# Nanobody mutations against a ferric uptake regulator family protein

The target is a ferric uptake regulator family protein.

Target sequence: METGSLLSEFFRAIQNNPCIGPSHVSFYAALIELQKEKGYKEPIVIKRIEVMSMARIAGISTYHRLLKDLVAGGYIRYEARFDRKGSRVYL

Starting nanobody, numbered sequentially along the chain: QVQLVEYGGGSVQAGGYLRLSCVASGSNFSNYLMGWYRQAPGKERELVASIYTAVNTKYADSVKGRFTISRDNAKNTVYLQMNSLKPEDTAVYYCAAREVGSDDSDYWGQGTQVTVSS

Predicted complex (target, then binder):
Amino acid sequence: METGSLLSEFFRAIQNNPCIGPSHVSFYAALIELQKEKGYKEPIVIKRIEVMSMARIAGISTYHRLLKDLVAGGYIRYEARFDRKGSRVYL
Amino acid sequence: QVQLVEYGGGSVQAGGYLRLSCVASGSNFSNYLMGWYRQAPGKERELVASIYTAVNTKYADSVKGRFTISRDNAKNTVYLQMNSLKPEDTAVYYCAAREVGSDDSDYWGQGTQVTVSS
Repeated sequence: METGSLLSEFFRAIQNNPCIGPSHVSFYAALIELQKEKGYKEPIVIKRIEVMSMARIAGISTYHRLLKDLVAGGYIRYEARFDRKGSRVYL
Repeated sequence: QVQLVEYGGGSVQAGGYLRLSCVASGSNFSNYLMGWYRQAPGKERELVASIYTAVNTKYADSVKGRFTISRDNAKNTVYLQMNSLKPEDTAVYYCAAREVGSDDSDYWGQGTQVTVSS
């Protein structure tokens, strides 16, 4: 699996969406890195703190805004769950 | 902290409908995964439906096409429209909430009884 390919495809996908800015890119890059750390598996099982730490997101409200923008734009598929293992993300 | 209060339970004949609502206290309601669980006597509590955004919903197979979950973030309220009710839908229905991405405990309402007679 090529992490550079995912990021290149993301940049191509966002080029006509002015709502996606540098913080969204950092968020997406953090998801790519977490997928690598977790064995290149989908879905990626993530918790908010892991993403915020890696993407340098300081605020919970910023985390939620960025997540909603990425989901609304169709750049990720996100399955929130009522369990403590974390949410499921597909790139 | 979040407190949840369910409304709209009651008794109805098979084929009827009910609309449940759950009002959440607290801030940042739009950041929560909201859901409805149900528990019939002698059975395990099961997820009926959940909603994060208007387009990010999930349903149990047994209720697909009959139940619709929705939310109004301005009113801190989640709804469950239950159509074409069957006796097997009889249960206590619970509202649940979890802040997305958190590993904190879920919040639960006290439950509301739904009874469907043949």

All structures and binding outcomes here are computer predictions, not measurements.

## Candidate 1

Q: What do N31H and L33W in the nanobody's CDR1 do together with A96F in CDR3?

A: They are predicted to be very harmful, leaving no reliable binding pose. In the starting design, which remains the baseline, Asn31 hydrogen-bonds to target Lys68, Leu33 lies against target Ala80, Arg81 and Phe82, and Ala96 also meets Phe82. Larger rings may crowd these sites, though no single mutation can be blamed.

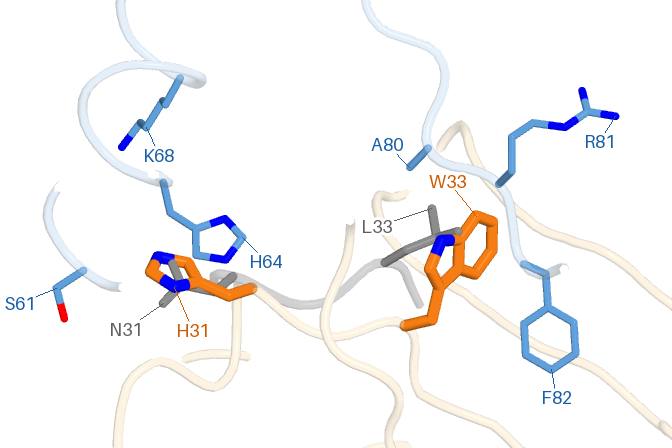
L33W and N31H near target His64, Lys68 and Phe82, with old side chains gray, new ones orange and target residues blue. In every panel, a dashed line is a polar contact in that particular model; the description keeps to bonds found in a majority of the models.

## Candidate 2

Q: What happens with Y52R in CDR2?

A: The modelled interface deteriorates sharply, and the nanobody's placement becomes uncertain. Its Tyr52 rests on target Leu67 and Tyr78. A flexible, charged arginine is probably a poor substitute for a ring on this hydrophobic patch.

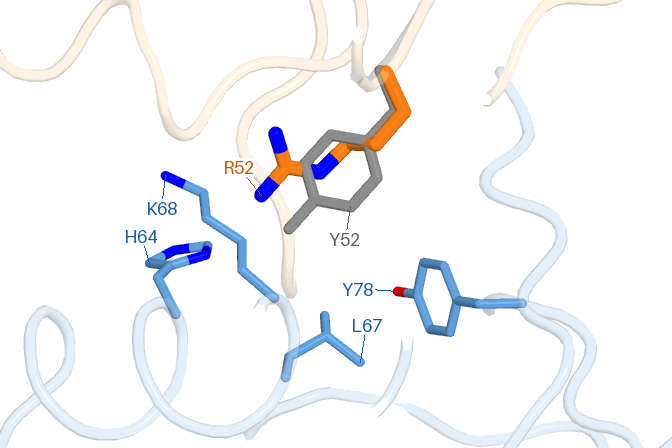
Y52R, laid onto the baseline pose, near target Leu67 and Tyr78.

## Candidate 3

Q: How do V55E and N56S in CDR2 fare with S105D in CDR3?

A: They are predicted to be harmless but bring no clear gain, so the baseline stays. Glu55 only grazes target Val71 and Ala72, and Ser56 keeps the hydrogen bond Asn56 makes to the target's Tyr78 backbone. Asp105 turns a hydrogen bond with target Arg84 into a salt bridge, showing that a new charge pair need not improve a design.

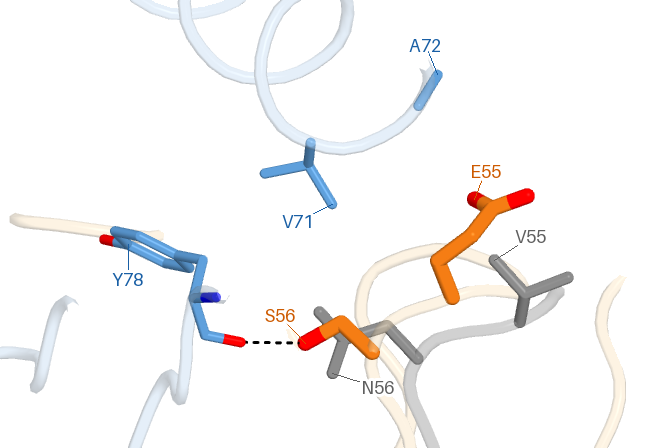
N56S and V55E near target Val71, Ala72 and Tyr78.

## Candidate 4

Q: What follows from M34Q in CDR1 plus G101H in CDR3?

A: The pair is predicted to be severely harmful, with no dependable pose. The nanobody's Met34 only brushes target Phe82, whereas Gly101 forms a backbone-to-backbone hydrogen bond with target Arg48. Histidine may obstruct that close approach, though losing the usually buried methionine could also matter.

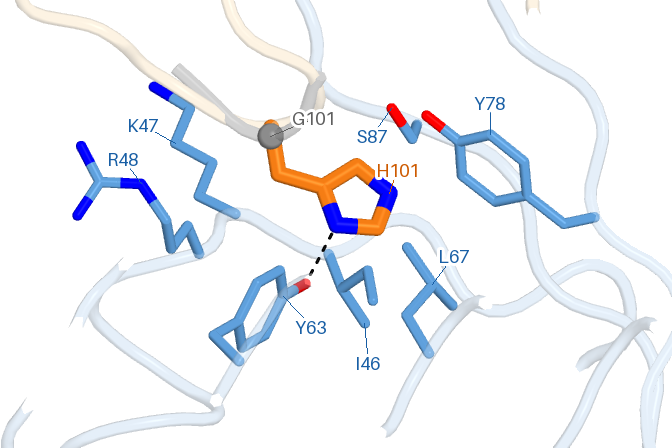
G101H near target Arg48, Tyr63 and Tyr78.

## Candidate 5

Q: What is the effect of Y52W and K58E, both in CDR2?

A: The modelled interface improves, and this becomes the baseline. Trp52 keeps the contacts with target Leu67 and Tyr78 and also reaches Ala80. Glu58 hardly touches target Arg81, but it removes a positive charge from beside that arginine. Broader packing and less repulsion could both contribute.

Elsewhere, the nanobody's Asn56 gains a hydrogen bond to the target backbone at Ala80, and Arg98 does so at Arg81 and Phe82. Framework Leu47 loses contact with target Phe82.

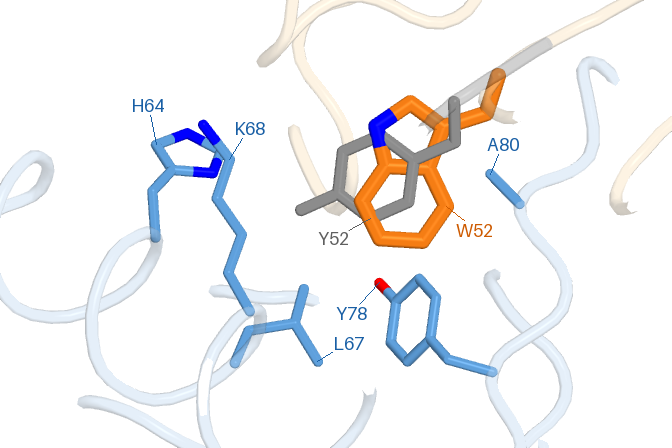
Y52W near target Leu67, Tyr78 and Ala80.

## Candidate 6

Q: What does A96Y do at the base of CDR3?

A: It is predicted to be harmful and is dropped. Tyrosine meets target Phe82 as alanine does, and the nanobody's Leu47 regains that contact, but its Arg98 loses the hydrogen bond to the target's Arg81 backbone. The added bulk may shift how Phe82 and its loop sit.

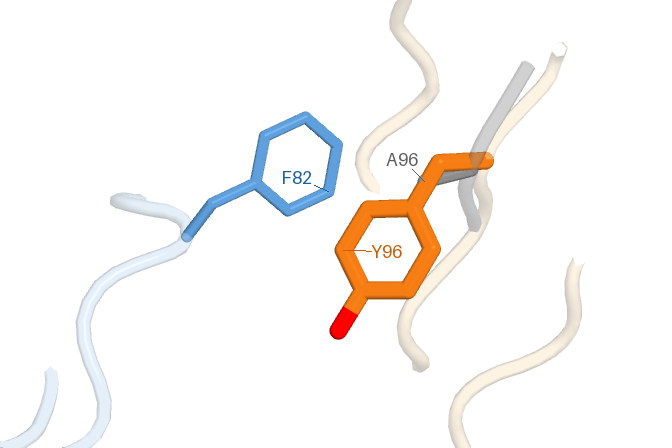
A96Y beside target Phe82.

## Candidate 7

Q: How does G101R in CDR3 fare on its own?

A: The modelled interface deteriorates drastically, and no convincing pose emerges. Replacing the nanobody's Gly101 is thus enough to cause the damage. Its backbone bond to target Arg48 may leave no room for a side chain, or require a conformation that glycine adopts most easily.

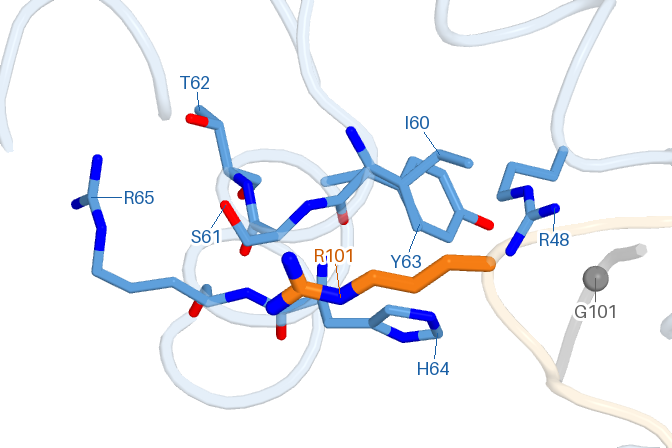
G101R, laid onto the baseline pose, near target Arg48, Tyr63 and His64.

## Candidate 8

Q: What comes of N56D in CDR2 with R98K and D103Q in CDR3?

A: The combination is predicted to be helpful, and all three mutations enter the baseline. Asp56 preserves the contact with target Glu79 and the bond to the Ala80 backbone, while adding a salt bridge to Arg81. The nanobody's Glu58 now lies against that arginine too, and its Leu47 returns to target Phe82.

Lys98 stays on Phe82, giving up arginine's hydrogen bonds to the target backbone but also its unfavorable closeness to target Arg84. Gln103 still touches target Lys47, without the former salt bridge. Better charge matching around the two arginines may outweigh these losses, though the contributions cannot be separated.

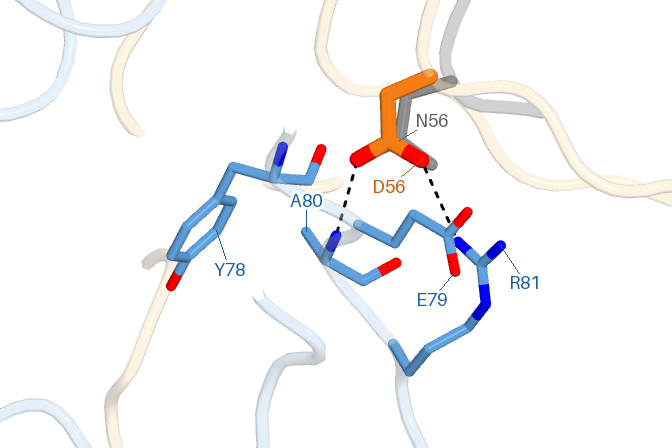
N56D near target Glu79, Ala80 and Arg81.

## Candidate 9

Q: What happens when W52L in CDR2 accompanies G101T in CDR3?

A: The result is predicted to be very harmful, with the binding pose unresolved. The nanobody's Trp52 spans target Leu67, Val71, Tyr78 and Ala80, an area leucine is unlikely to cover. Threonine also puts a branched side chain at the backbone contact with target Arg48. Either could be responsible.

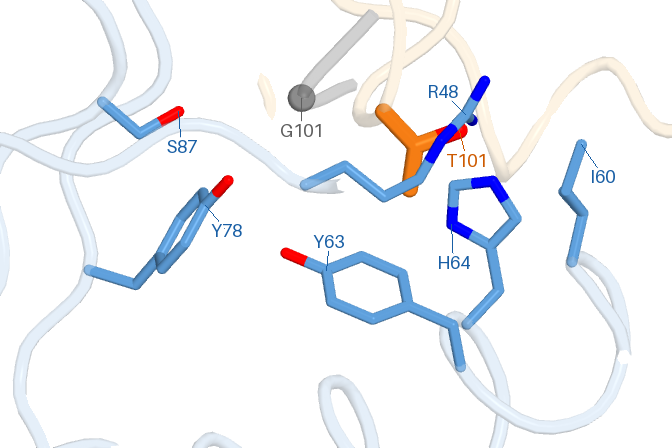
G101T, laid onto the baseline pose, near target Arg48, Tyr63 and Tyr78.

## Candidate 10

Q: How do L33I and G35N in CDR1 affect the design?

A: The modelled interface deteriorates greatly and has no trustworthy arrangement. The nanobody's Leu33 fits against target Ala80 through Phe82, while Gly35 just skims Phe82. Isoleucine branches closer to the backbone than leucine, and asparagine adds polar bulk, so either might distort the seat for that ring.

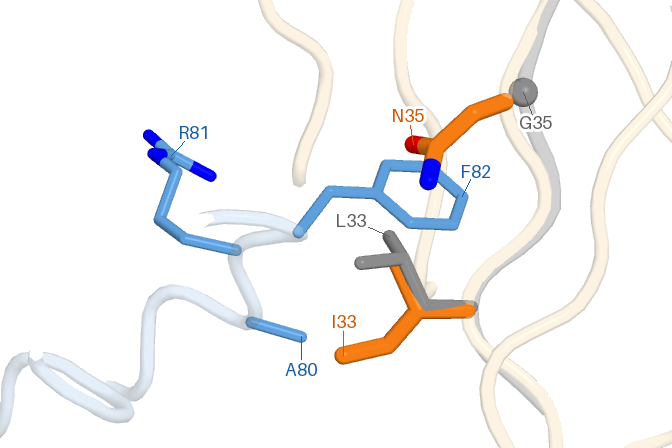
L33I and G35N, laid onto the baseline pose, near target Ala80, Arg81 and Phe82.

## Candidate 11

Q: What about S30D in CDR1 with W52V in CDR2?

A: These are predicted to be highly harmful, and the model cannot place the nanobody with confidence. Its Ser30 hydrogen-bonds to target Lys68, a partner that aspartate could in principle suit. The likelier cause is shrinking Trp52 over the target's Leu67 and Tyr78, although this pairing cannot prove it.

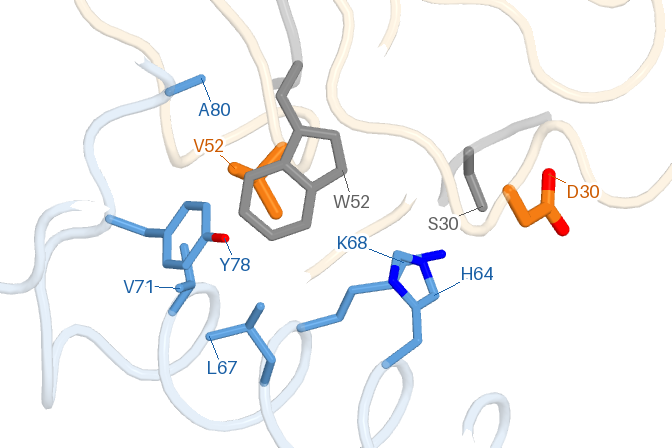
W52V and S30D near target Leu67, Lys68 and Tyr78.

## Candidate 12

Q: What does D106P do in CDR3?

A: The modelled interface improves, making this the new baseline. Both Asp106 and Pro106 lie against target Phe82, but proline offers a nonpolar surface and may steady the loop. The nanobody's Lys98 gains a hydrogen bond to the target's Arg81 backbone, and the backbone of Gln103 gains one to target Arg84. The bond from its Glu99 to target His64 is lost.

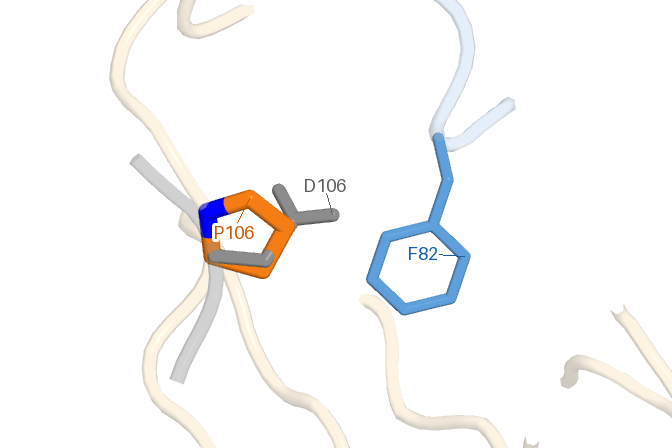
D106P beside target Phe82.

## Candidate 13

Q: How does CDR3 respond to K98Y and G101D?

A: The modelled interface deteriorates severely, leaving no credible pose. Tyrosine replaces the nanobody's Lys98, which touches target Phe82 and bonds to the Arg81 backbone. Aspartate at 101 might seem to complement target Arg48, but the result fits a need for glycine there. The tyrosine's share is unknown.

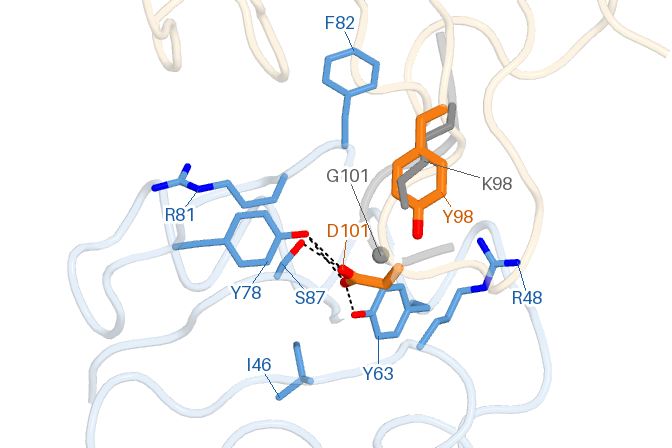
G101D and K98Y near target Arg48, Arg81 and Phe82.

## Candidate 14

Q: What is the outcome of D56Y in CDR2 with Q103E in CDR3?

A: They are predicted to be very harmful. Tyr56 lies against target Val71, abandoning the contacts with Glu79, Ala80 and Arg81, and the nanobody's Glu58 loses its salt bridge to Arg81 as well. Glu103 touches target Lys47 without forming a salt bridge and lacks the backbone bond to Arg84. New hydrogen bonds elsewhere apparently cannot offset these losses.

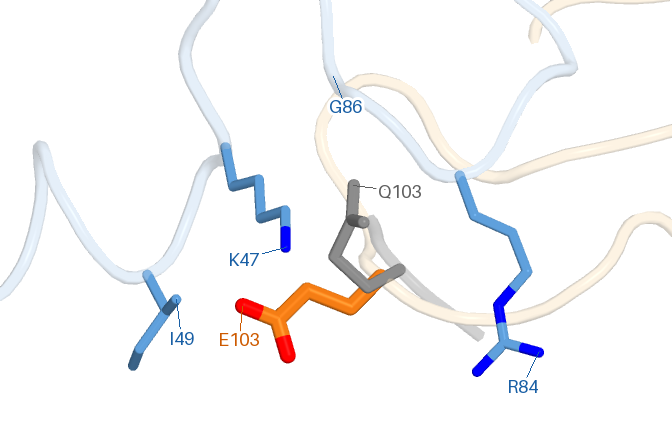
Q103E near target Lys47 and Arg84.

## Candidate 15

Q: What does V55E in CDR2 do by itself?

A: It is predicted to be harmless, with no real benefit, and is not kept. Neither valine nor glutamate makes lasting contact with the target, which probably explains the tolerance.

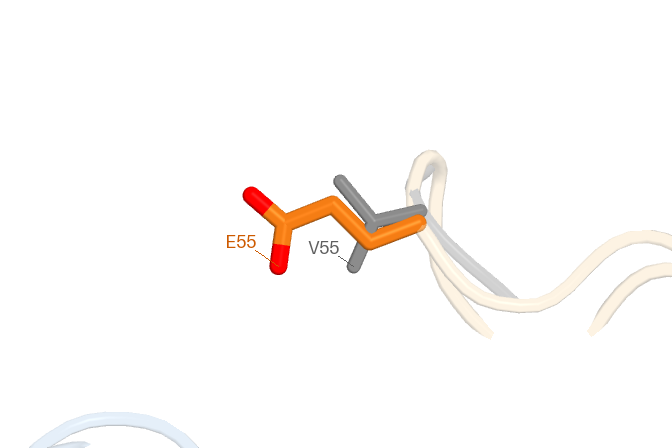
V55E, with no target residue close enough to be drawn.

## Candidate 16

Q: How does D56S in CDR2 combine with A96I and K98R in CDR3?

A: The modelled interface deteriorates, so the baseline stands. Ser56 has no stable target contact, forfeiting the salt bridge to target Arg81, and the nanobody's Trp52 slips off target Lys68 and Ala80. Ile96 and Arg98 still meet target Phe82, with Arg98 bonding to the backbone at Phe82 and Asp83 instead of Arg81. Serine is tolerated in candidate 3, but there it replaces asparagine and has no salt bridge to lose. Bulk at 96 may also contribute.

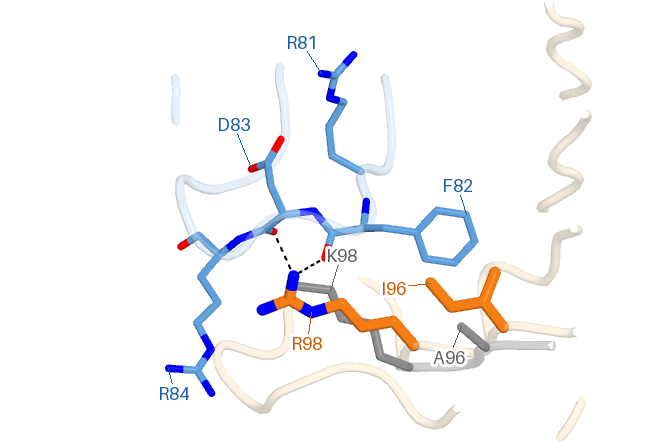
K98R and A96I near target Arg81, Phe82 and Asp83.

## Candidate 17

Q: What do V100L, S102T and S105G do in CDR3?

A: They are predicted to be strongly harmful and are discarded. Leu100 keeps valine's contacts with target Tyr78 and Ala80, Thr102 stays at the fringe near target Arg48, and Gly105 gains a backbone bond to target Arg84. Elsewhere, the nanobody's Ser30 and Asn31 lose their side-chain bonds to target Lys68, though Ser30 gains a backbone one, and Trp52 leaves target Ala80. The nanobody may have shifted, but these contacts do not fully explain so large a decline.

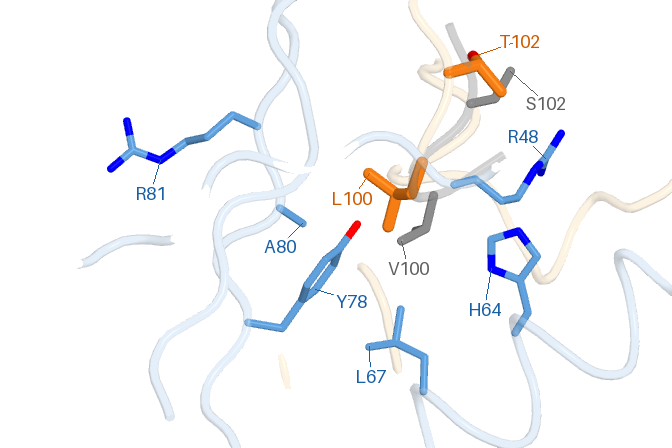
V100L and S102T near target Arg48, Tyr78 and Ala80.

## What the target wants

Candidate 12 is the best overall, carrying Y52W, N56D, K58E, R98K, D103Q and D106P. Its interface is modelled with confidence and is predicted to be far better than the starting one.

Final sequence: QVQLVEYGGGSVQAGGYLRLSCVASGSNFSNYLMGWYRQAPGKERELVASIWTAVDTEYADSVKGRFTISRDNAKNTVYLQMNSLKPEDTAVYYCAAKEVGSQDSPYWGQGTQVTVSS

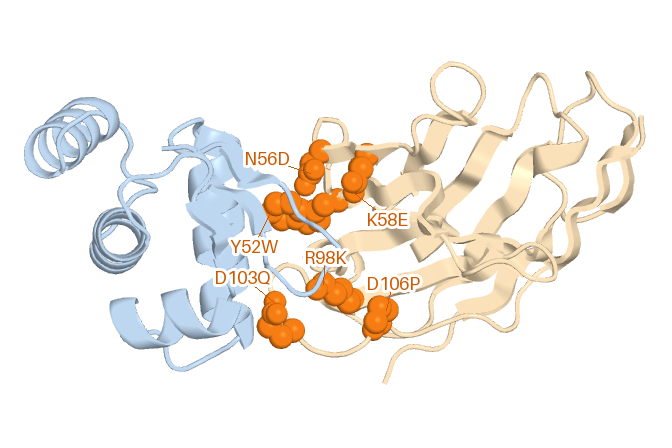
The final complex, with the target pale blue, the nanobody pale orange and side chains that differ from the start as orange spheres.

The predictions favor a close-fitting, largely nonpolar seat for target Phe82, formed by the nanobody's Leu33, Tyr37, Leu47, Ser50, Ala96, Lys98 and Pro106. Proline at 106 helps on its own, while every candidate that enlarges Ala96 fares worse.

They also favor a large aromatic side chain at nanobody position 52, covering the target's Leu67, Val71, Tyr78 and Ala80, with Val100 alongside. Acidic residues at 56 and 58 complement target Arg81, although these and Trp52 are only introduced in combinations. Nanobody Gly101 holds the backbone contact with target Arg48, supported by a salt bridge from Glu99. Its polar Ser30 and Asn31 engage target Lys68, and Gln103 reaches target Lys47 and Arg84.

The modelled results argue against any side chain at nanobody position 101, arginine or small aliphatic residues at 52, extra bulk around target Phe82, and giving up the acid at 56. Position 55 appears tolerant, and an added salt bridge is no guarantee of better predicted binding.